The target is a nucleotidyltransferase domain-containing protein from Azospirillum sp., or possibly one domain of it. Its site is largely helical, mixing acidic side chains with tyrosines and aliphatic residues, and extends to a nearby loop and strand.

Target sequence: MPDTLTKKVPDPLALDVVRELKARLQRRFGDRLVAVYLFGSRARGDHRPDSDTDVAVFLEEEENDPVEERYDVIDDSYDLLLERGLYIQPWTLPEGARQDPRRYRCGPLVASILRDGIQV

Starting antibody Fv: VH: EVKLVESGGGLVKPGGSLKLSCAASGFTFRNYFMSWVRQTPEKRLEWVVSIYPRGEALYLDSVKGRFTVSRDNARNILYLQMTSLRSEDTAMYFCARIKVTPGTLNYHLDVWGAGTSVTVSS VL: DVLMTQTPLSLPVSLGDQASISCRSSQTLLKSNGTTQLDWFLQKPGQSPKLLIYKVSERASGVPDRFSGSGSGTDFTLKISRVEAEDLGVYYCFQMLNHQGTFGGGTKLEIK

Predicted structure:
């Protein structure tokens, strides 16, 4: 019986894929990419084979193109789905929310990521 | 055999609403971008909207705020909720699959349905 | 937004002729990764559009080799080396740079 389901071991495949995603995002955003986290069930180790791979992408804020940046992150994630077969759910988040979650609507999510996520 | 079947078209007055459906089969629907493309009576083709596998969407500017695309990945159905319809929205509406070329992010409308007709008229 | 201009609007031909259709974009379609997304569709009478050519020159599955695509930057051409009756219909070029698609206005290939 699965009483060893207290698996706190992150999914190694998910970590490998998220490291590759980070490398691609580093090329795209340069110094504006501040941090990338794996979070959710694959970070906790309680995922199913068909679970999403939840990824937080923290960017320095720019006022001009927030919608385009979100779609650029989604595109790089989808490219990895096509190559590696692992479905990534990316979350493009402002770096300010890591510094002061109370200022942001996404603050509760960011707090959860900082508590339970794995920085890659 | 990849198959896309649209339904829900009809005649509606200006300002009215319609919801289109597209039933998909023969492929792993939840992994594909999907699109609605319309053809006006003048035979002009217009891309209307694309939706990512997990629901993010990009719209033609003239429909933004009036049209909402959605998908049910468990049932393999793509939807287009249309509101505040105008005579300019009169068209044949096609459901289309987008195939993405790995590593290059080139987007190809590789499979189309037969379309469903929408007429917005007084 | 990217404007796509096709010429001619109508192209009358005899069976067996070569046909050539032009598509021009208002800005380069060359992406930073060196690829170009320019696709061609054929819509036969009473049917939905069907993908013929993608990435400028790649034939879609089942498309005969009498269809060829070429071009770069802003200028693109679709050629049919020997027109057959099944080739008649309306041809559209298409781009989706920056996730926003636009079609050309169409070129009707017709007899005579």
């Amino acid at each position: 019986m699965p009483d060893t389901l207290t698996k706190k071991v992150p999914d190694p495949l998910a970590l490998d894929v998220v490291r590759e995603l980070k490398a691609r995002l580093q090329r795209r955003f340069g110094d504006r990419l501040v941090a990338v986290y794996l979070f959710g069930s694959r970070a906790r180790g309680d995922h199913r084979p068909d679970s999403d791979t939840d990824v937080a992408v923290f960017l320095e804020e720019e006022e001009n193109d927030p919608v385009e940046e979100r779609y650029d992150v989604i595109d790089d994630s989808y490219d990895l789905l096509l190559e590696r077969g692992l479905y990534i759910q990316p979350w493009t988040l402002p770096e300010g929310a890591r510094q002061d979650p109370r200022r942001y609507r996404c603050g509760p999510l960011v707090a959860s990521i900082l508590r339970d996520g794995i920085q890659v | 055999e990849v198959k896309l079947v649209e339904s829900g078209g009809g005649l509606v007055k200006p300002g009215g609403s319609l919801k289109l459906s597209c039933a998909a089969s023969g492929f792993t629907f939840r992994n594909y971008f999907m699109s609605w493309v319309r053809q006006t009576p003048e035979k002009r083709l217009e891309w209307v909207v694309s939706i990512y596998p997990r629901g993010e969407a990009l719209y033609l500017d003239s429909v933004k705020g009036r049209f909402t695309v959605s998908r049910d990945n468990a049932r393999n159905i793509l939807y287009l909720q249309m509101t505040s319809l105008r005579s300019e929205d009169t068209a044949m509406y096609f459901c289309a699959r987008i195939k993405v070329t790995p590593g290059t992010l080139n987007y190809h409308l590789d499979v189309w349905g037969a379309g469903t007709s929408v007429t917005v008229s007084s | 937004d990217v404007l796509m201009t096709q010429t001619p609007l109508s192209l009358p031909v005899s069976l067996g002729d070569q046909a050539s259709i032009s598509c021009r974009s208002s800005q380069t379609l060359l992406k930073s990764n060196g690829t170009t997304q320019l696709d061609w569709f054929l819509q036969k009478p009473g049917q939905s559009p069907k993908l013929l050519i993608y990435k400028v020159s790649e034939r879609a599955s089942g498309v005969p080799d009498r269809f060829s695509g070429s071009g770069s930057g802003t200028d693109f051409t679709l050629k049919i080396s020997r027109v057959e009756a099944e080739d008649l219909g309306v041809y559209y070029c298409f781009q989706m740079l920056n996730h926003q698609g636009t079609f050309g206005g169409g070129t009707k290939l017709e007899i005579k």

All structures and binding outcomes here come from computation, and none is measured. Numbering is sequential along each chain. Antibody residues are marked heavy or light, and unmarked residues are the target's. Each variant is built on, and compared with, the best design so far, called the incumbent.

What happens with heavy N31I + light H99R? At the start, heavy N31 hydrogen-bonds to Y78 through the backbone, and light H99 lies against D75 and hydrogen-bonds to it.

Prediction: Computed binding goes up, and this variant becomes the incumbent. Heavy I31 keeps the backbone bond and adds contact with L81. Light R99 rests on Y71 and forms salt bridges with E68, D72 and D75, although heavy E56 loses its bridge to R70. A long cation suits this acidic cluster, but either swap could account for the gain.

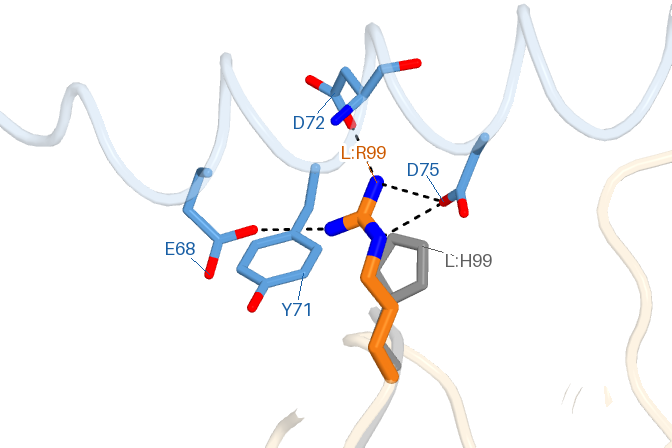
Light H99R beside target E68, Y71, D72 and D75, with the old side chain in gray, the new one in orange and target residues in blue. Each close-up shows one of several predicted models, with close polar atoms joined by dashes; the description keeps to bonds found in a majority of the models.

How does heavy I31V+R54K+Y107L fare? Heavy I31 meets Y78 and L81, heavy R54 pairs with D52 and leans on Y87, and heavy Y107 hydrogen-bonds to D75.

Prediction: It scores below the incumbent. Heavy K54 preserves the arginine's contacts, but heavy V31 only grazes L81 and heavy L107 has no lasting hold on the target. The losses at heavy 31 and 107 are the likelier causes.

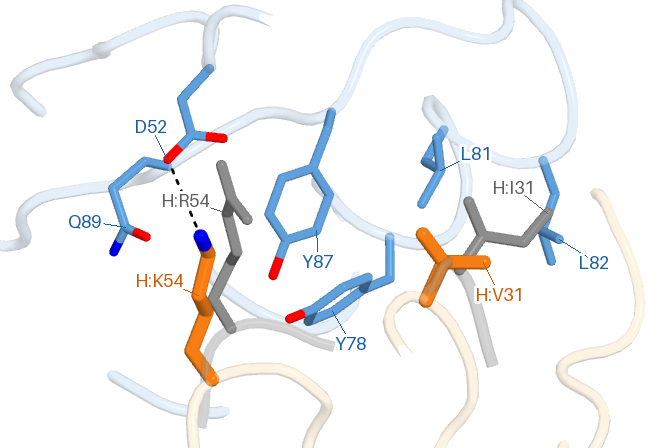
Heavy R54K and I31V with target D52, Y78, L81, L82, Y87 and Q89.

What about heavy Y52V+P53L+V100I? Heavy Y52 lies across Y71, I74 and D75, hydrogen-bonding to the last. Heavy P53 touches Y78 and Y87, and heavy V100 touches Y78 and L82.

Prediction: The combination is computed to be unfavorable. Heavy L53 keeps the proline's partners, but heavy V52 gives up D75 and heavy I100 gives up L82. Valine has no hydroxyl to offer the aspartate, which may explain part of the decline.

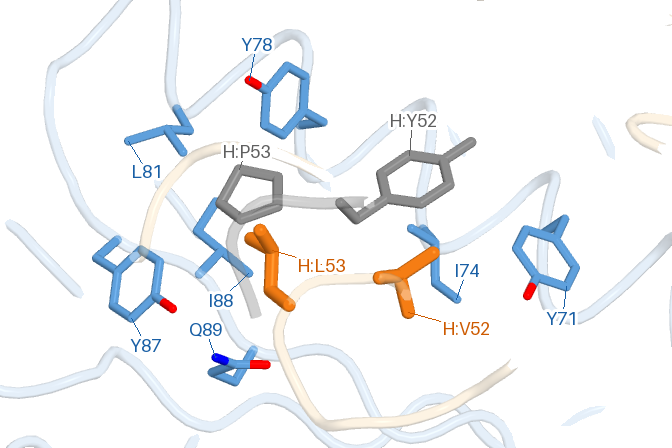
Heavy P53L and Y52V with target Y71, I74, Y78, L81, Y87, I88 and Q89.

What does heavy Y32F+F33L+R54G do? Heavy Y32 just brushes Y78, while heavy F33 sits against it and makes a backbone hydrogen bond. Heavy R54 contacts D52 and Y87.

Prediction: Computed binding goes up sharply, and all three swaps are carried forward. Heavy F32 stays marginal, heavy L33 still packs against Y78, and heavy G54 trades the salt bridge for a backbone hydrogen bond to Y87. Less bulk may let the loops settle better, though the contacts do not explain so large a gain or single out a swap.

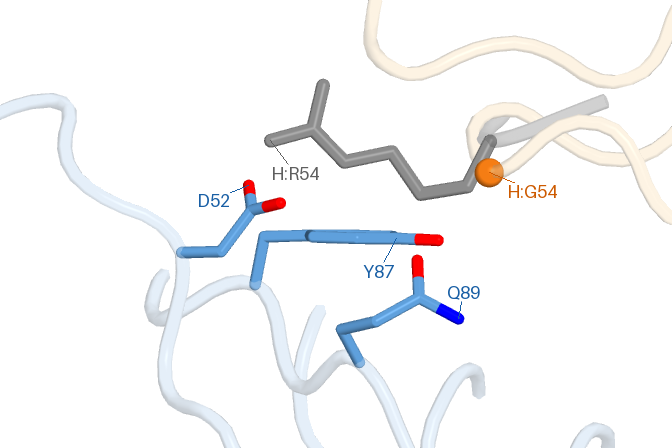
Heavy R54G near target D52, Y87 and Q89.

What is the effect of heavy L33N alone? The leucine rests against the ring of Y78.

Prediction: This swap is predicted to diminish binding greatly. Heavy N33 still touches Y78 and even adds a backbone hydrogen bond. The likely cost is placing a polar amide where a nonpolar side chain covered the ring.

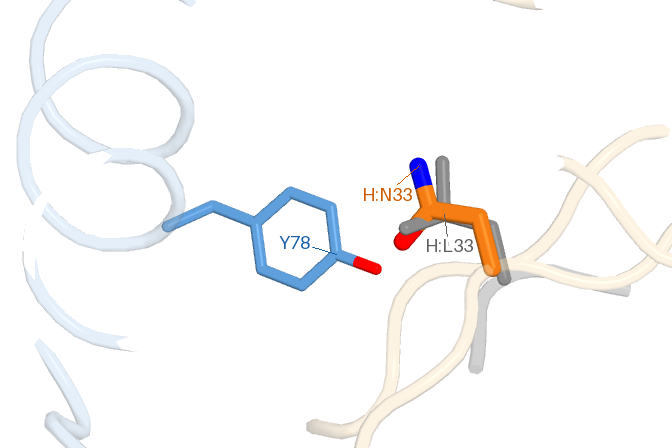
Heavy L33N beside target Y78.

How does heavy L58M+Y107G compare? Heavy L58 leans on Y71, and heavy Y107 supplies a hydrogen bond to D75.

Prediction: Computed binding goes down. Heavy M58 maintains contact with Y71, whereas heavy G107 has no side chain to reach D75. That missing bond is a plausible cause, although methionine may also fit less well.

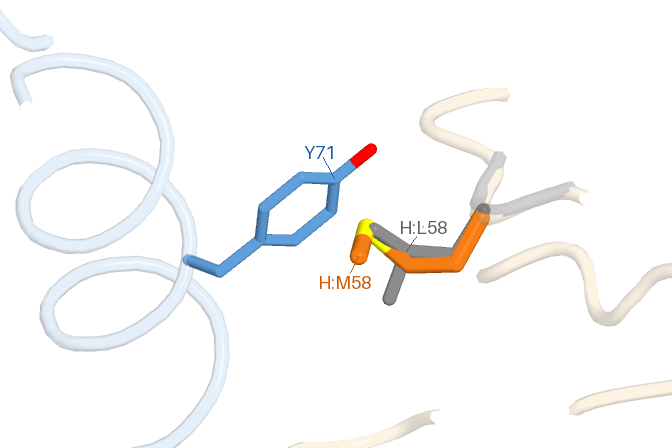
Heavy L58M beside target Y71.

What follows from heavy L33E+L58N+V100N? Heavy L33 covers Y78, heavy L58 meets Y71, and heavy V100 spans Y78 and L82.

Prediction: The variant scores far below the incumbent. It cannot be placed reliably on the target, so its contacts are unknown. Making these hydrophobic residues polar probably undermines the packing, and the glutamate adds negative charge near an acidic helix.

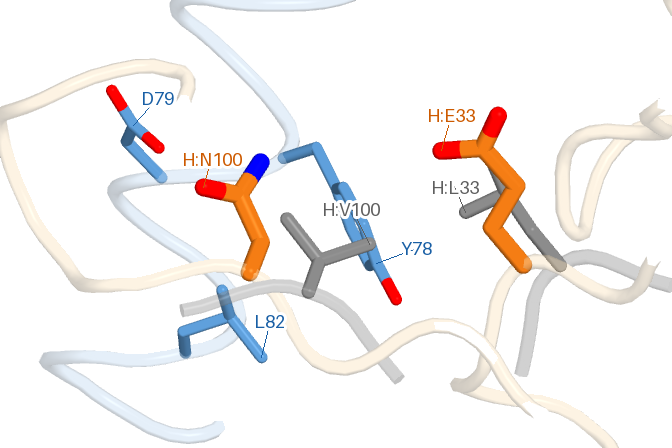
Heavy V100N and L33E with target Y78, D79 and L82.

What comes of heavy G54A+L58A? Heavy G54 makes a backbone hydrogen bond to Y87, and heavy L58 packs against Y71.

Prediction: The pair is computed to be strongly unfavorable. Heavy A54 keeps the bond and also touches Q89, while heavy A58 replaces packing on Y71 with a backbone hydrogen bond. Lost cover on that ring could be responsible, as could a loop shape that prefers glycine.

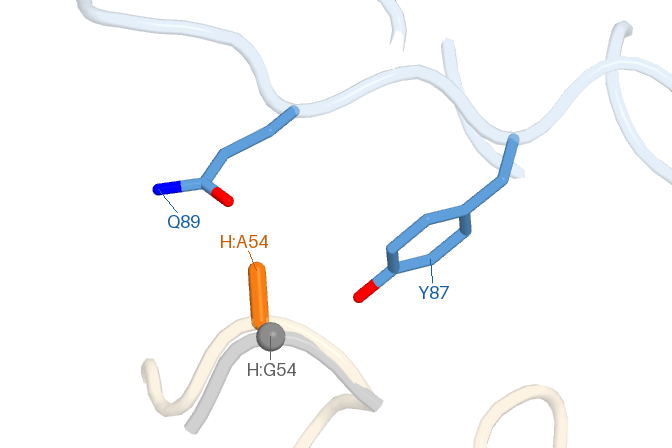
Heavy G54A near target Y87 and Q89.

What does heavy Y107R change? The tyrosine, in CDR-H3, hydrogen-bonds to D75.

Prediction: The swap is predicted to boost binding and joins the incumbent. Heavy R107 forms a salt bridge with D75. Arginine probably helps by pairing hydrogen bonding with a charge that complements this acidic surface.

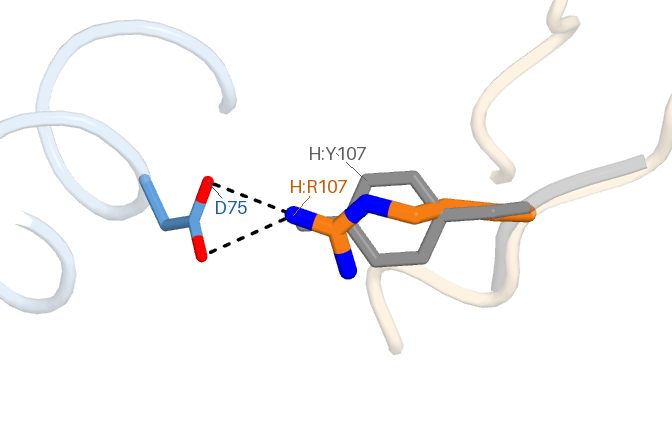
Heavy Y107R beside target D75.

How does heavy Y52H+L105F + light R99M turn out? Heavy Y52 contacts Y71, I74 and D75, and heavy L105 lies over D75 and D79. Light R99 rests on Y71 and bridges to E68, D72 and D75.

Prediction: Computed binding goes down steeply, and no dependable binding arrangement emerges. Methionine cannot form the arginine's salt bridges, which makes it a suspect, but both heavy swaps also alter residues around D75.

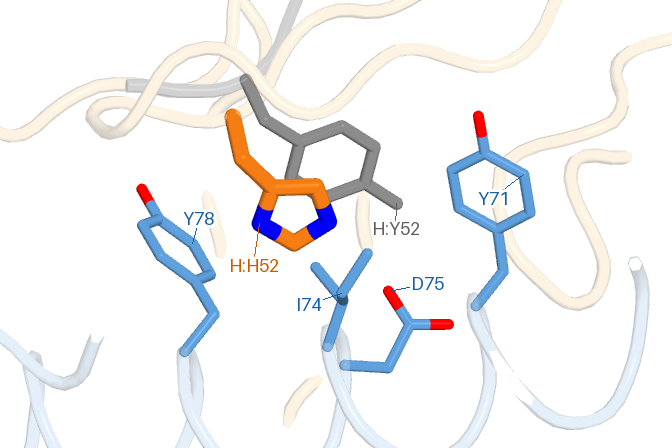
Heavy Y52H with target Y71, I74, D75 and Y78.

Where does heavy G54Y+E56M+L58M land? Heavy G54 bonds to Y87 through the backbone, heavy E56 touches Y71 and I74 and hydrogen-bonds to Q89, and heavy L58 meets Y71.

Prediction: It scores below the incumbent. Heavy Y54 spreads over I74 and Y87 through P90, hydrogen-bonding to the backbone of I88. Heavy M56 touches R70, Y71 and I74, and heavy M58 stays on Y71. Losing the glycine or the glutamate's bond to Q89 may outweigh the wider contact.

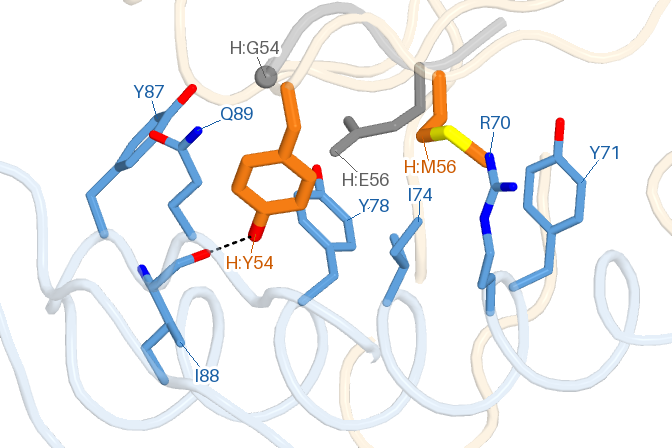
Heavy G54Y and E56M with target R70, Y71, I74, Y78, Y87, I88 and Q89.

What happens with heavy R107N? The arginine forms a salt bridge with D75.

Prediction: This swap is computed to be unfavorable. Heavy N107 makes no persistent contact with the target. Asparagine is neutral and apparently too short to reach D75, so polarity alone seems insufficient here.

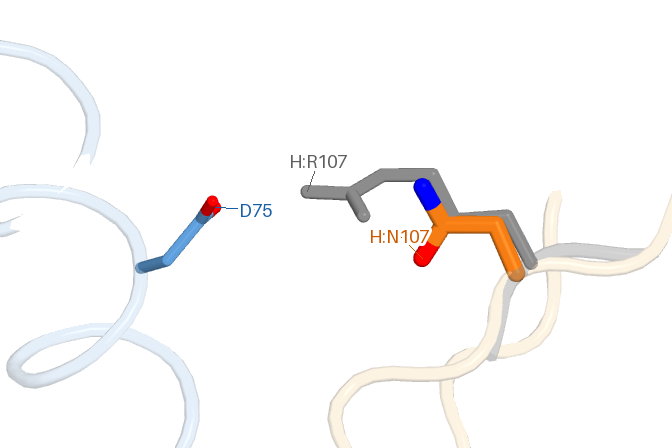
Heavy R107N beside target D75.

What about heavy G103M? This CDR-H3 glycine hydrogen-bonds to D79 through its backbone.

Prediction: Computed binding is essentially unchanged, and the incumbent keeps its glycine. Heavy M103 makes the same bond and adds no other contact, suggesting that the main chain does the work here.

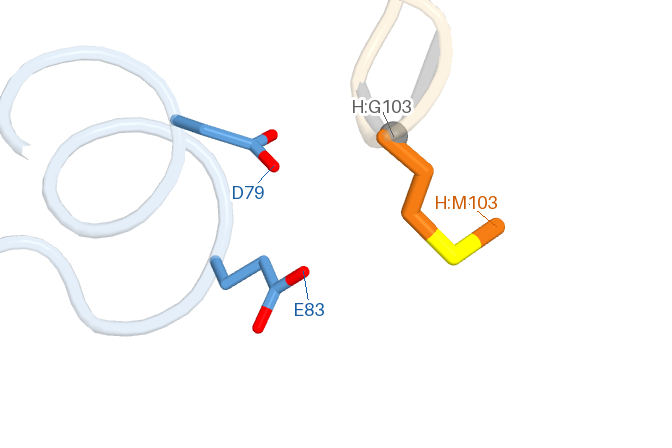
Heavy G103M near target D79 and E83.

How does heavy L33Y+E56I+A57G do? Heavy L33 sits on Y78, heavy E56 contacts Y71, I74 and Q89, and heavy A57 has a backbone hydrogen bond to Y71.

Prediction: These swaps are predicted to diminish binding substantially. Heavy Y33 stays on Y78 and gains a hydrogen bond to D75, and heavy G57 keeps the backbone bond. Heavy I56, however, touches only R70 and Y71. Heavy P53 also leaves Y78 and heavy G54 loses its bond to Y87, suggesting that CDR-H2 has shifted.

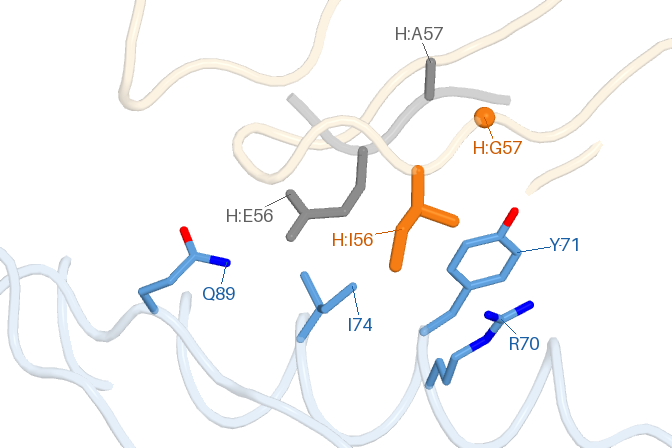
Heavy E56I and A57G with target R70, Y71, I74 and Q89.

What results from heavy P53L+L105F? Heavy P53 touches Y78 and Y87, and heavy L105 lies against D75 and D79.

Prediction: The variant scores far below the incumbent. Heavy L53 retains its partners and heavy F105 adds D76, while heavy E56 loses its bond to Q89. These changes hardly explain so large a drop. Proline's rigidity may matter, or a large ring may sit poorly among the aspartates.

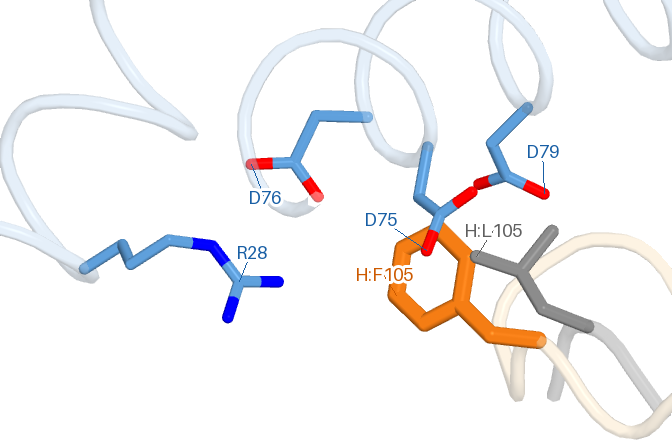
Heavy L105F with target R28, D75, D76 and D79.

What is the effect of heavy Y52W+V100I? Heavy Y52 packs against Y71, I74 and D75 and hydrogen-bonds to D75, while heavy V100 meets Y78 and L82.

Prediction: Computed binding goes down markedly. Heavy W52 no longer packs against D75 but keeps the hydrogen bond and its other partners, and heavy I100 keeps the valine's contacts. The contacts reveal little, though both residues are larger and may crowd a close fit.

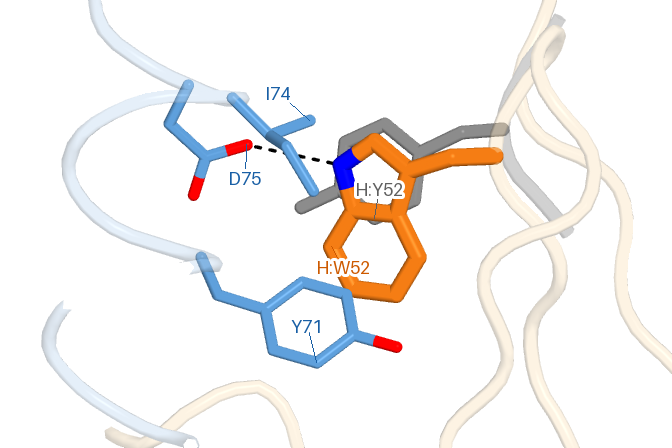
Heavy Y52W with target Y71, I74 and D75.

The best design overall carries heavy N31I+Y32F+F33L+R54G+Y107R + light H99R. It scores far above the start, and its interface is predicted with confidence.

Final sequence: VH: EVKLVESGGGLVKPGGSLKLSCAASGFTFRIFLMSWVRQTPEKRLEWVVSIYPGGEALYLDSVKGRFTVSRDNARNILYLQMTSLRSEDTAMYFCARIKVTPGTLNRHLDVWGAGTSVTVSS VL: DVLMTQTPLSLPVSLGDQASISCRSSQTLLKSNGTTQLDWFLQKPGQSPKLLIYKVSERASGVPDRFSGSGSGTDFTLKISRVEAEDLGVYYCFQMLNRQGTFGGGTKLEIK

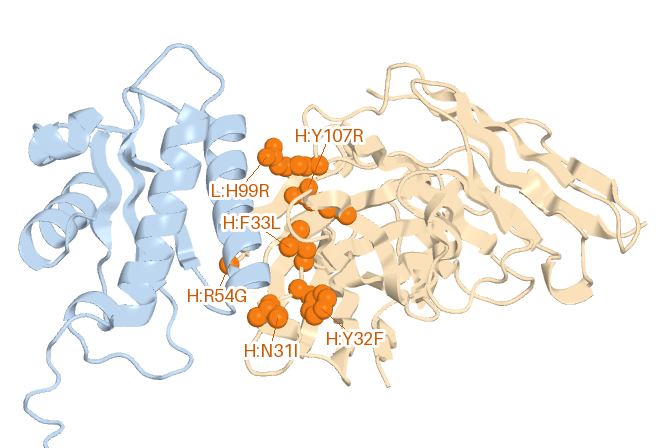
The whole final complex, with the target in pale blue, the antibody in pale orange and side chains that differ from the start as orange spheres.

So what does this target want from a binder? The predictions favor long, positively charged side chains facing its acidic helix: arginine at heavy 107 for D75, and at light 99 for E68, D72 and D75. They also favor moderately sized nonpolar residues around Y78, L81 and L82, namely heavy I31, L33, P53, V100 and P102, with heavy L105 over D75 and D79.

Around Y71 and I74, the preferred set is heavy Y52, whose hydroxyl can serve D75, heavy E56, which also bonds to Q89, and heavy L58. Heavy G54, A57 and G103 contribute backbone hydrogen bonds, and heavy 103 tolerates methionine.

Single swaps give the clearest predicted warnings, against asparagine on the ring of Y78 at heavy 33 and against giving up the charge and reach of heavy R107. Combined swaps suggest, less firmly, avoiding extra bulk at heavy 52, 53, 54, 100 and 105, and short side chains at heavy 58. In these predictions, added contacts alone do not ensure better binding.